Biochemist: The target is an immunity protein 63 domain-containing protein from Paenibacillus, possibly just one domain of it. Where does our antibody Fv sit?

Structural biologist: On a helical surface that mixes charged and hydrophobic side chains. All structures and binding outcomes here are computed predictions, and none has been measured.

Biochemist: Here are the sequences, numbered sequentially along each chain rather than by an antibody scheme.

Target: MKNKNYYELFPGVLTKGYSNAESVYIEDDLFVFLRPAIKNGYEPFESFNRFEIPKENWVQIISGFVIIREYLYNHQTTELAEYIQPHFKTQTESFLKKYLKNRVLIDEIINDLITWIEEQLITNECITLIGL

Starting design: VH: DVQLKQSGPGLVQPSQSLSITCTVSGFLLMLKNIHWVRQSPGKGLEWLGVILLNGNRLYNAAFISRLTISKDNSKSQVFFKMNSLQANDTGIYYCGRDKAGVYIDYWGQGTSVTVSS VL: DIQMTQTTSSLSASLGDRVTISCRASQDVFQRLNWYQQKPDGTVKLLIYYASKLQSGVPSRFSGSGSGTDYSLTISNLEQEDIATYFCQQSRSSPWTFGGGTKLEIK

Backbone model:
């Protein structure tokens, strides 16, 4: 049986009566590649907590997402492995093989995520990251 | 309502500098990349460079020696400066907002530049 | 640099027609191919991104297709407002490069 975990991005701070209707979700498989950019842009980040990440930190996080997307898109497997290796060394090679076959799809998914983040930060001072 | 409004002179003498300000509204400049593109009779549309959301710049190698792009996030302004203009630099200069570094989704109105001899 | 070629520089068609504008890249651009419309007054708008995705607010009579090095823009049911020059552009690598443009006229 596959157990899927997701990371949730909620626009703004969590409030009383929280509803996830405006949230977007990132599957674990993709999050493994994005996690180093999040940690680099927001040092307090840990996998199993929630974090109200300010707009300013998202600028650096987005820049890291772009780097990761370009490495995946251009099949720069050595550079990608070095970028994410400190966090997920043993899983990197199998994920790279799988993702490189789908470069156009992954390019679009990461672009859509970045776009969503940018749009939410027009009216919100943070985006809350929620891990399970 | 996304807008990019350009200012700058229309007539420039040879060897002088061109300065154009792109003032943006309807989005946060700190979260978007801004590109510069020109259109000339002899070369059509040419990508000149980009200033990234984090302030880093990438320039077309053909222009890197004389082009500077900068910005002020608090004023929502991007500044384009190109030195040592010659007659073949005559054209229309555009700023444009990209979306995640892949395409330009909104363009400024263009600044018509003539380099007279 | 990736060279983008639009071999048809000018195209004339009637209202209601379907036209197809071709664009060829000198190497695979892996769907990082965009289409722009430049009106006679110089205003430029994005029509299609990622080769086939329609930008918000663009009429559905515009569509894009292609892969590898060969891409096309199709305009169905031409309207008077479609008088413009159409450019393809690749964003696979720096410098971004544009096709030479295809000027569309309605006869």
């Amino acid at each position: 049986m596959k157990n899927k975990n997701y990371y949730e991005l909620f626009p703004g701070v969590l409030t009383k009566g929280y509803s996830n209707a405006e949230s977007v979700y990132i599957e674990d498989d993709l999050f493994v590649f994005l996690r180093p950019a999040i940690k680099n842009g927001y040092e307090p980040f840990e996998s199993f907590n929630r974090f109200e990440i300010p707009k300013e930190n998202w600028v650096q996080i987005i820049s890291g997402f772009v780097i990761i997307r370009e490495y995946l898109y251009n099949h720069q497997t050595t550079e990608l492995a070095e970028y994410i290796q400190p966090h997920f060394k043993t899983q990197t090679e199998s994920f790279l093989k799988k993702y490189l076959k789908n470069r156009v799809l992954i390019d679009e998914i990461i672009n859509d995520l970045i776009t969503w983040i940018e749009e939410q930060l027009i009216t919100n001072e943070c985006i809350t990251l929620i891990g399970l | 309502d996304v807008q990019l409004k350009q200012s700058g002179p229309g007539l420039v003498q040879p060897s002088q500098s061109l300065s154009i300000t792109c003032t943006v509204s309807g989005f946060l400049l700190m979260l978007k990349n801004i590109h510069w593109v020109r259109q000339s009779p002899g070369k059509g549309l040419e990508w000149l460079g980009v200033i990234l959301l984090n302030g880093n710049r990438l320039y077309n190698a053909a222009f890197i020696s004389r082009l500077t792009i900068s910005k002020d996030n608090s004023k929502s302004q991007v500044f384009f400066k190109m030195n040592s203009l010659q007659a073949n630099d005559t054209g229309i200069y555009y700023c444009g907002r990209d979306k995640a570094g892949v395409y330009i989704d909104y363009w400024g109105q263009g600044t018509s530049v003539t380099v007279s001899s | 640099d990736i060279q983008m070629t639009q071999t048809t520089s000018s195209l004339s068609a009637s209202l209601g027609d379907r036209v197809t504008i071709s664009c060829r890249a000198s190497q695979d651009v892996f769907q990082r191919l965009n289409w722009y419309q430049q009106k006679p007054d110089g205003t430029v708008k994005l029509l299609i991104y990622y080769a086939s995705k329609l930008q918000s607010g663009v009429p559905s009579r515009f569509s894009g297709s292609g892969s590898g090095t060969d891409y096309s823009l199709t305009i169905s049911n031409l309207e008077q407002e479609d008088i413009a020059t159409y450019f393809c552009q690749q964003s696979r690598s720096s410098p971004w490069t544009f096709g030479g443009g295809t000027k569309l006229e309605i006869k």

What happens with heavy-chain A100G and G101F plus light-chain F30Y?

Structural biologist: Heavy-chain A100 rests on target N111 and makes a backbone hydrogen bond to R69, which heavy-chain G101 only grazes. Light-chain F30 lies against target Y73 and R103. The set is predicted to weaken binding. The glycine keeps the hydrogen bond but loses N111, the phenylalanine reaches target V66 and E70, and the tyrosine adds a backbone hydrogen bond to Y73. Losing alanine's methyl group may cost packing, but no mutation is isolated.

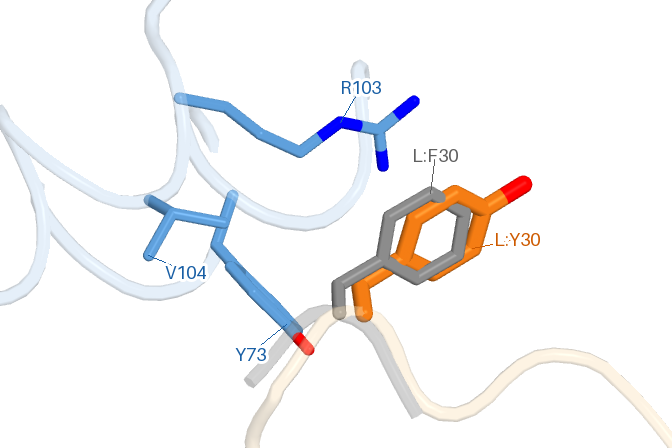
Light-chain F30Y near target Y73, R103 and V104, with the old side chain gray, the new one orange and target residues blue. Each close-up shows one of several predicted models, with close polar atoms joined by dashes; the discussion ignores those that don't recur across predictions.

Biochemist: What about heavy-chain M30R, K32D and K99T?

Structural biologist: The methionine touches target K55 and E56, the lysine at 32 forms a salt bridge with E118, and the lysine at 99 meets T115. This design is expected to be a far weaker binder, and it has no reliable pose. Aspartate would face E118 with a like charge, a plausible contributor.

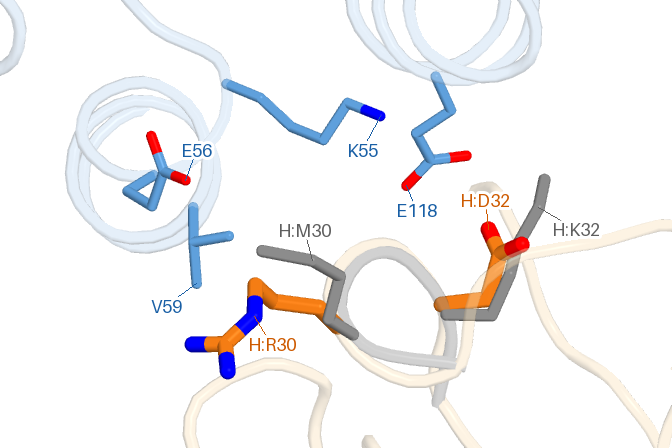
Heavy-chain M30R and K32D laid onto the earlier pose, near target K55, E56 and E118.

Biochemist: And light-chain R32P alone?

Structural biologist: This CDR-L1 arginine forms salt bridges with target E70 and D107 and lies against Y73, despite the like charge of R69 nearby. The predicted effect is strongly negative, leaving the placement uncertain. Proline cannot pair with either acid and may also distort the loop.

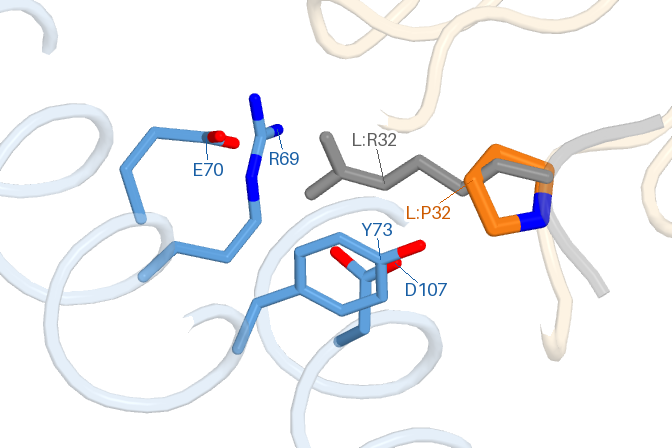
Light-chain R32P laid onto the earlier pose, near target R69, E70, Y73 and D107.

Biochemist: How do heavy-chain N54D and K99H fare with light-chain F30L?

Structural biologist: The asparagine hydrogen-bonds to target S63, the lysine touches T115, and the phenylalanine covers Y73 and R103. Together the mutations are predicted to strengthen binding, so this becomes the working design. The aspartate only brushes target V59 and S63, while the histidine hydrogen-bonds to T115. The leucine keeps both neighbors and gains a backbone hydrogen bond to Y73. Light-chain K53 loses its packing against target E108 but keeps their salt bridge. The new hydrogen bonds may help, though the credit cannot be divided.

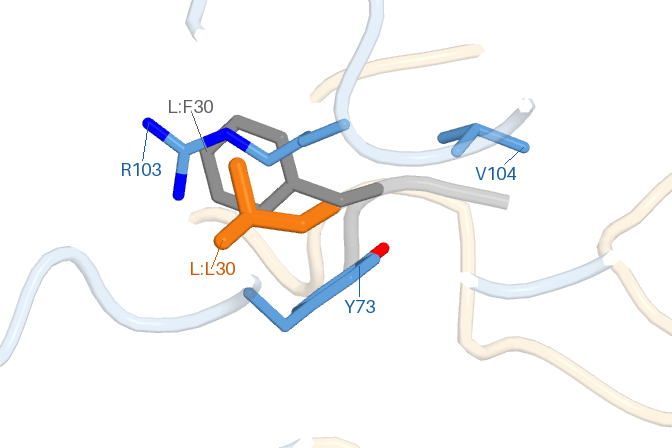
Light-chain F30L near target Y73, R103 and V104.

Biochemist: Suppose we add heavy-chain L31V with light-chain L30Q and R92G?

Structural biologist: The heavy-chain leucine spans target V59, E118 and L121. The light-chain leucine sits on Y73 and R103, and the arginine skims N74. The combination is predicted to destabilize the complex. Valine retains only E118, glutamine hydrogen-bonds to R103 and the Y73 backbone, and glycine hardly meets Y73. Lost hydrophobic contact may outweigh the polar gains.

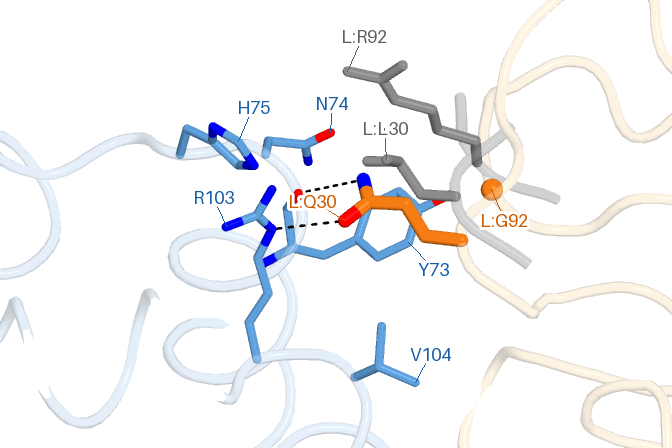
Light-chain L30Q and R92G near target Y73, N74 and R103.

Biochemist: What does light-chain Q31L do?

Structural biologist: The glutamine rests against target V104. Replacing it is predicted to weaken binding. Leucine touches the same valine, so the contacts do not explain the loss.

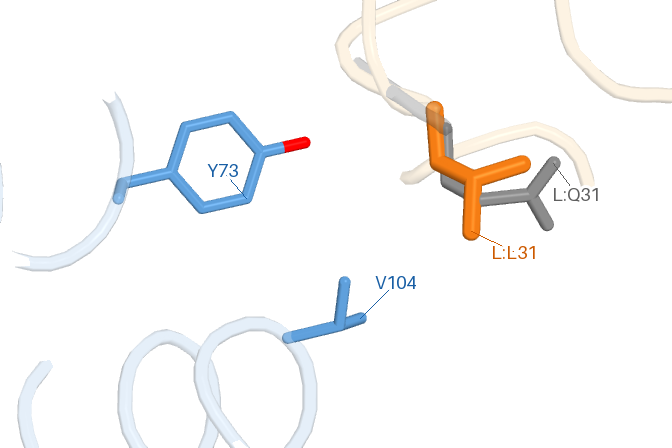
Light-chain Q31L near target Y73 and V104.

Biochemist: And light-chain K53W?

Structural biologist: That CDR-L2 lysine makes the salt bridge with target E108. The mutation is predicted to destabilize the complex severely, and no dependable pose emerges. Tryptophan removes the positive charge and adds bulk, and either could matter.

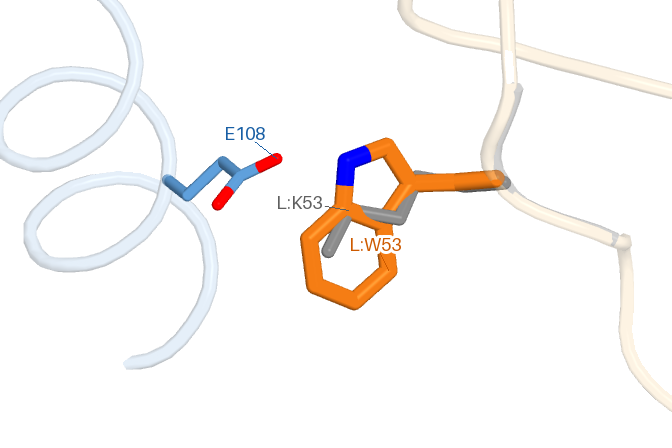
Light-chain K53W laid onto the earlier pose, near target E108.

Biochemist: What about heavy-chain N33S and H99K with light-chain S94T?

Structural biologist: Only the histidine has a steady target contact, packing and hydrogen-bonding with T115. The predicted effect is positive, and all three mutations enter the working design. The restored lysine touches T115 without the hydrogen bond, which therefore seems dispensable. The new serine and threonine make no lasting contact, but light-chain Y50 now reaches target V104. A subtle adjustment of the loops is possible.

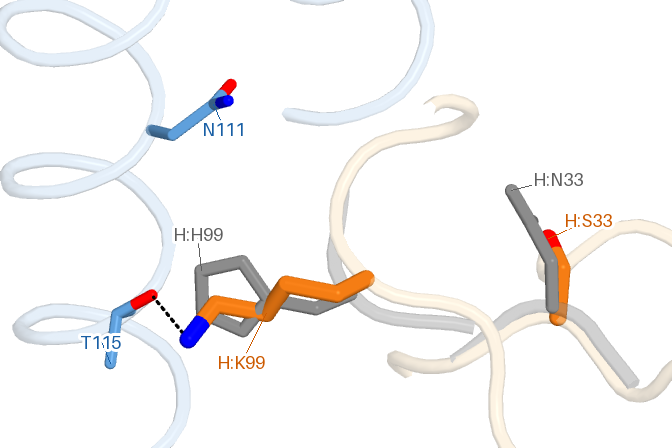
Heavy-chain H99K and N33S, with target N111 and T115.

Biochemist: How does heavy-chain I104L compare?

Structural biologist: This CDR-H3 isoleucine has no consistent contact with the target. Predicted binding is about unchanged, so the working design stays. Leucine is similar in size and makes no steady contact either.

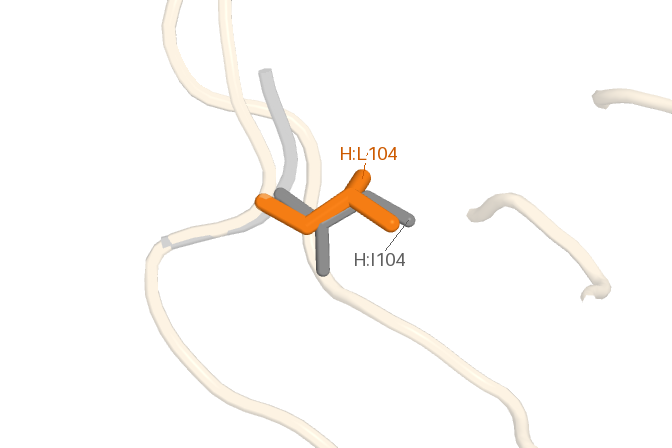
Heavy-chain I104L, with no target residue close enough to draw.

Biochemist: And light-chain S91D?

Structural biologist: This CDR-L3 serine also lacks a steady target contact. The variant is expected to be a stronger binder and becomes the working design. Aspartate makes no regular contact itself, but heavy-chain A100 gains packing against target I114. The effect is probably indirect, perhaps through the positioning of CDR-H3.

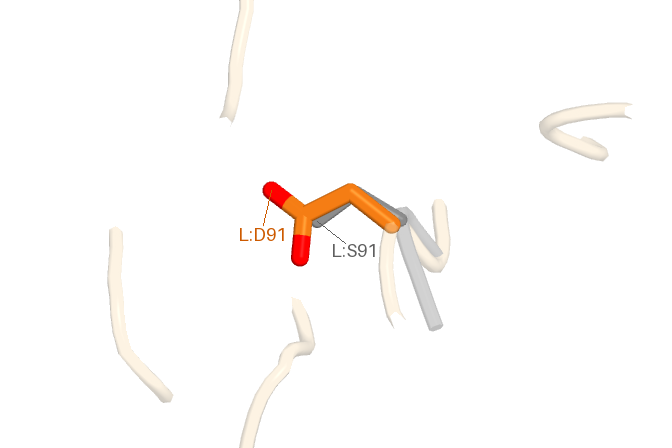
Light-chain S91D, with no target residue close enough to draw.

Biochemist: What comes of heavy-chain L28P and G101D with light-chain Y50K?

Structural biologist: The leucine contacts target K55, L121 and I122, and the glycine grazes R69. The tyrosine covers V104, D107 and E108 and hydrogen-bonds to D107 and N111. The set is predicted to weaken binding greatly. Proline has no steady contact, aspartate hydrogen-bonds to N111, and lysine makes only a salt bridge with D107. Heavy-chain M30 and D54 gain contacts, while heavy-chain L31 and L53 both lose target V59. The new polar pairs apparently cannot replace so much packing.

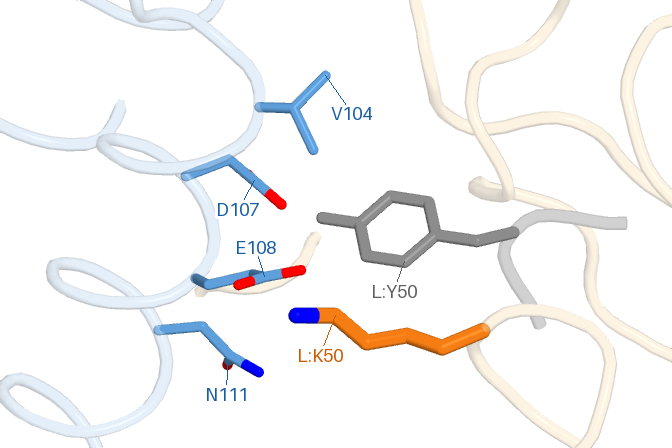
Light-chain Y50K near target V104, D107, E108 and N111.

Biochemist: What about light-chain K53Y?

Structural biologist: The lysine still pairs with target E108. With tyrosine there, the design is expected to be a much weaker binder. The ring settles against target V104 instead, and CDR-H3 trades contacts with I114 and T115 for new ones at R69 and Y73. Both tyrosine and tryptophan give up the salt bridge, which suggests that it matters, although bulk may contribute.

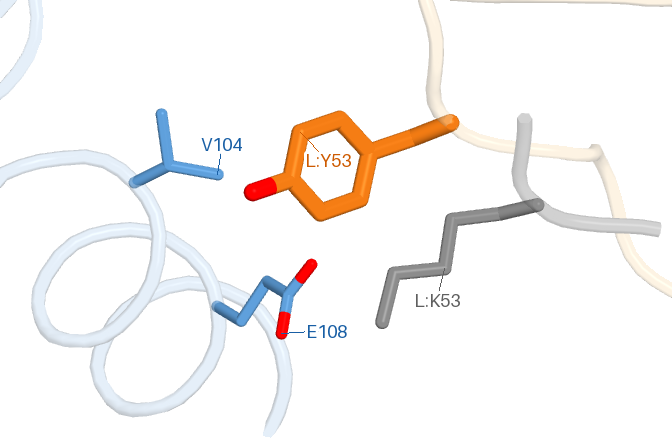
Light-chain K53Y near target V104 and E108.

Biochemist: And heavy-chain I104L again, now alongside light-chain D91?

Structural biologist: The isoleucine still has no steady target contact. The predicted effect is again neutral, and the mutation is not kept. Leucine also stays out of the interface, so either seems tolerated.

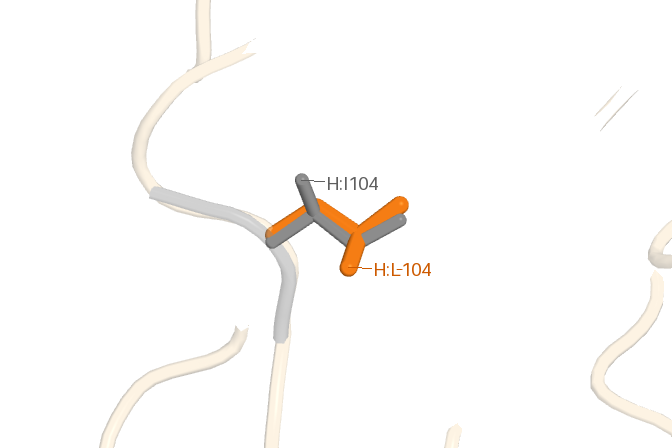
Heavy-chain I104L, without any target residue near enough to show.

Biochemist: How about heavy-chain L28F?

Structural biologist: This CDR-H1 leucine lies against target K55, L121 and I122. The swap is predicted to destabilize the complex. Phenylalanine keeps only I122, and heavy-chain L31 loses target V59 and E118, though heavy-chain M30 and D54 gain contacts. The flat ring probably fits this patch less well and shifts its neighbors.

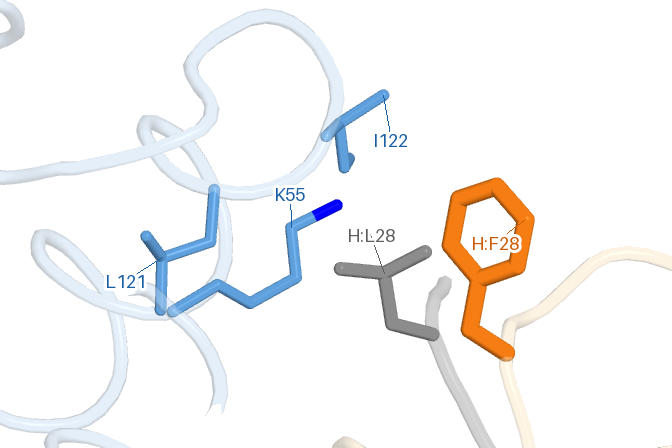
Heavy-chain L28F near target K55, L121 and I122.

Biochemist: What if heavy-chain M30D and A100T come with light-chain Y50T?

Structural biologist: The methionine touches target K55 and E56. The alanine sits against N111 and I114, its backbone bonded to R69, and the tyrosine spans V104, D107, E108 and N111. The predicted effect is sharply negative, with no trustworthy pose. Aspartate could repel E56, and threonine could crowd the alanine's place or fall short of the tyrosine's reach, but these causes cannot be separated.

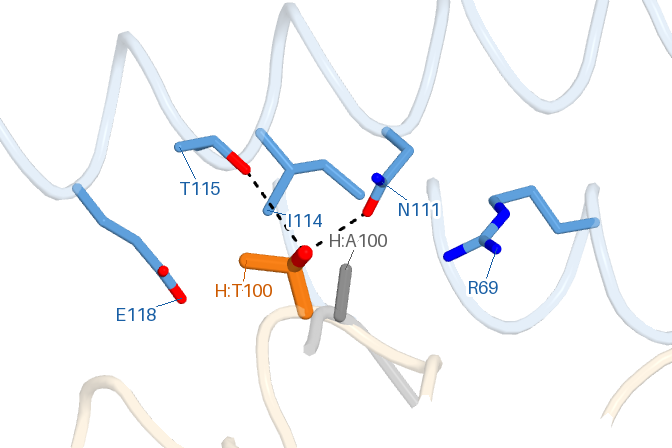
Heavy-chain A100T near target R69, N111 and I114.

Biochemist: And heavy-chain L53V with light-chain L30Y and R92I?

Structural biologist: The heavy-chain leucine covers target V59, I62 and S63. The light-chain leucine sits on Y73 and R103, with its backbone bond to Y73, and the arginine now hydrogen-bonds to N74. The mutations are predicted to weaken binding markedly. Valine misses I62, tyrosine lacks the backbone bond, and isoleucine meets Y73 instead of N74. The pose shifts and heavy-chain L28 loses its patch, so local changes seem to spread across the interface.

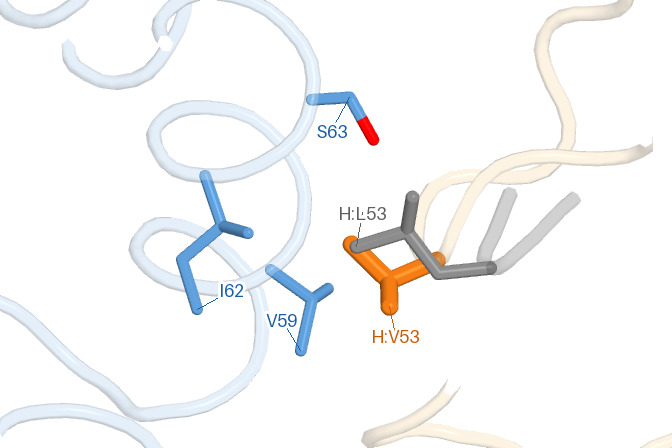
Heavy-chain L53V near target V59, I62 and S63.

Biochemist: What about light-chain Q31E, R32K and R92S?

Structural biologist: The glutamine touches target V104, the arginine at 32 bridges E70 and D107 beside Y73, and the one at 92 bonds to N74. This is expected to be a far weaker binder, and its pose is unresolved. Lysine keeps the charge but may not span both acids as arginine does, though the other mutations could equally be responsible.

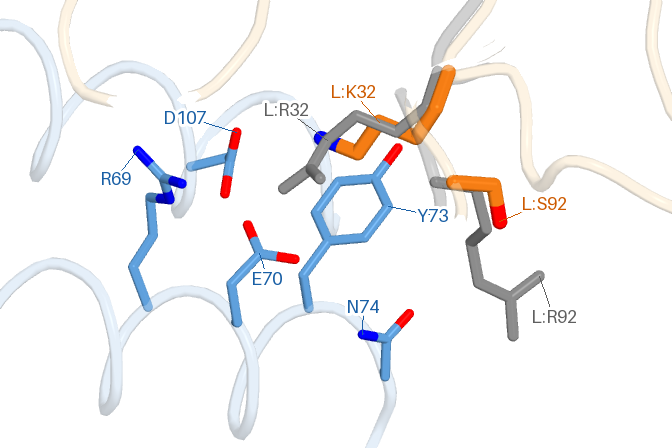
Light-chain R32K and R92S laid onto the earlier pose, near target E70, Y73, N74 and D107.

Biochemist: Which design is best overall?

Structural biologist: The one carrying heavy-chain N33S and N54D with light-chain F30L, S91D and S94T. It is expected to be a far stronger binder than the start, and its interface is confidently predicted.

Final design: VH: DVQLKQSGPGLVQPSQSLSITCTVSGFLLMLKSIHWVRQSPGKGLEWLGVILLDGNRLYNAAFISRLTISKDNSKSQVFFKMNSLQANDTGIYYCGRDKAGVYIDYWGQGTSVTVSS VL: DIQMTQTTSSLSASLGDRVTISCRASQDVLQRLNWYQQKPDGTVKLLIYYASKLQSGVPSRFSGSGSGTDYSLTISNLEQEDIATYFCQQDRSTPWTFGGGTKLEIK

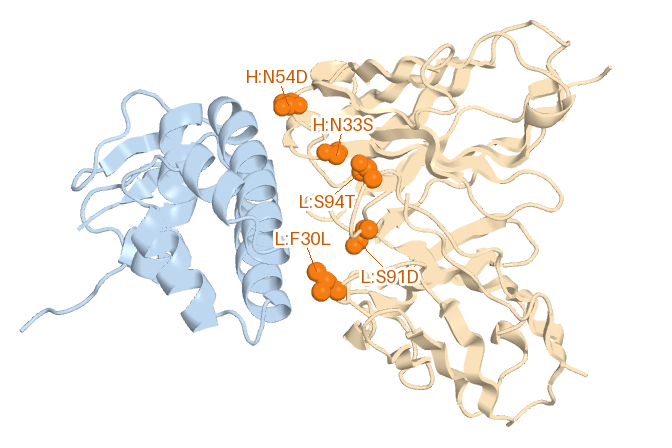
The whole final complex, with the target pale blue, the binder pale orange and side chains that differ from the start as orange spheres.

Biochemist: So what does this target want from a binder?

Structural biologist: The predictions favor positive side chains facing its acids: light-chain R32 at target E70 and D107, light-chain K53 at E108, and heavy-chain K32 at E118. They favor leucines at heavy-chain 28, 31 and 53 over the target's hydrophobic V59, I62, L121 and I122. The best model also has a small heavy-chain A100 against target N111 and I114, light-chain Y50 packing and hydrogen-bonding around D107, light-chain L30 on Y73, and light-chain Q31 at V104. Just outside the contacts, light-chain D91 is favored.

The single mutations argue against proline at light-chain 32, leucine at light-chain 31, and aromatic rings at light-chain 53 or heavy-chain 28. Less certainly, since the evidence comes from combinations, the predictions disfavor shortening the heavy-chain leucines, replacing light-chain Y50, or placing acids opposite the target's own.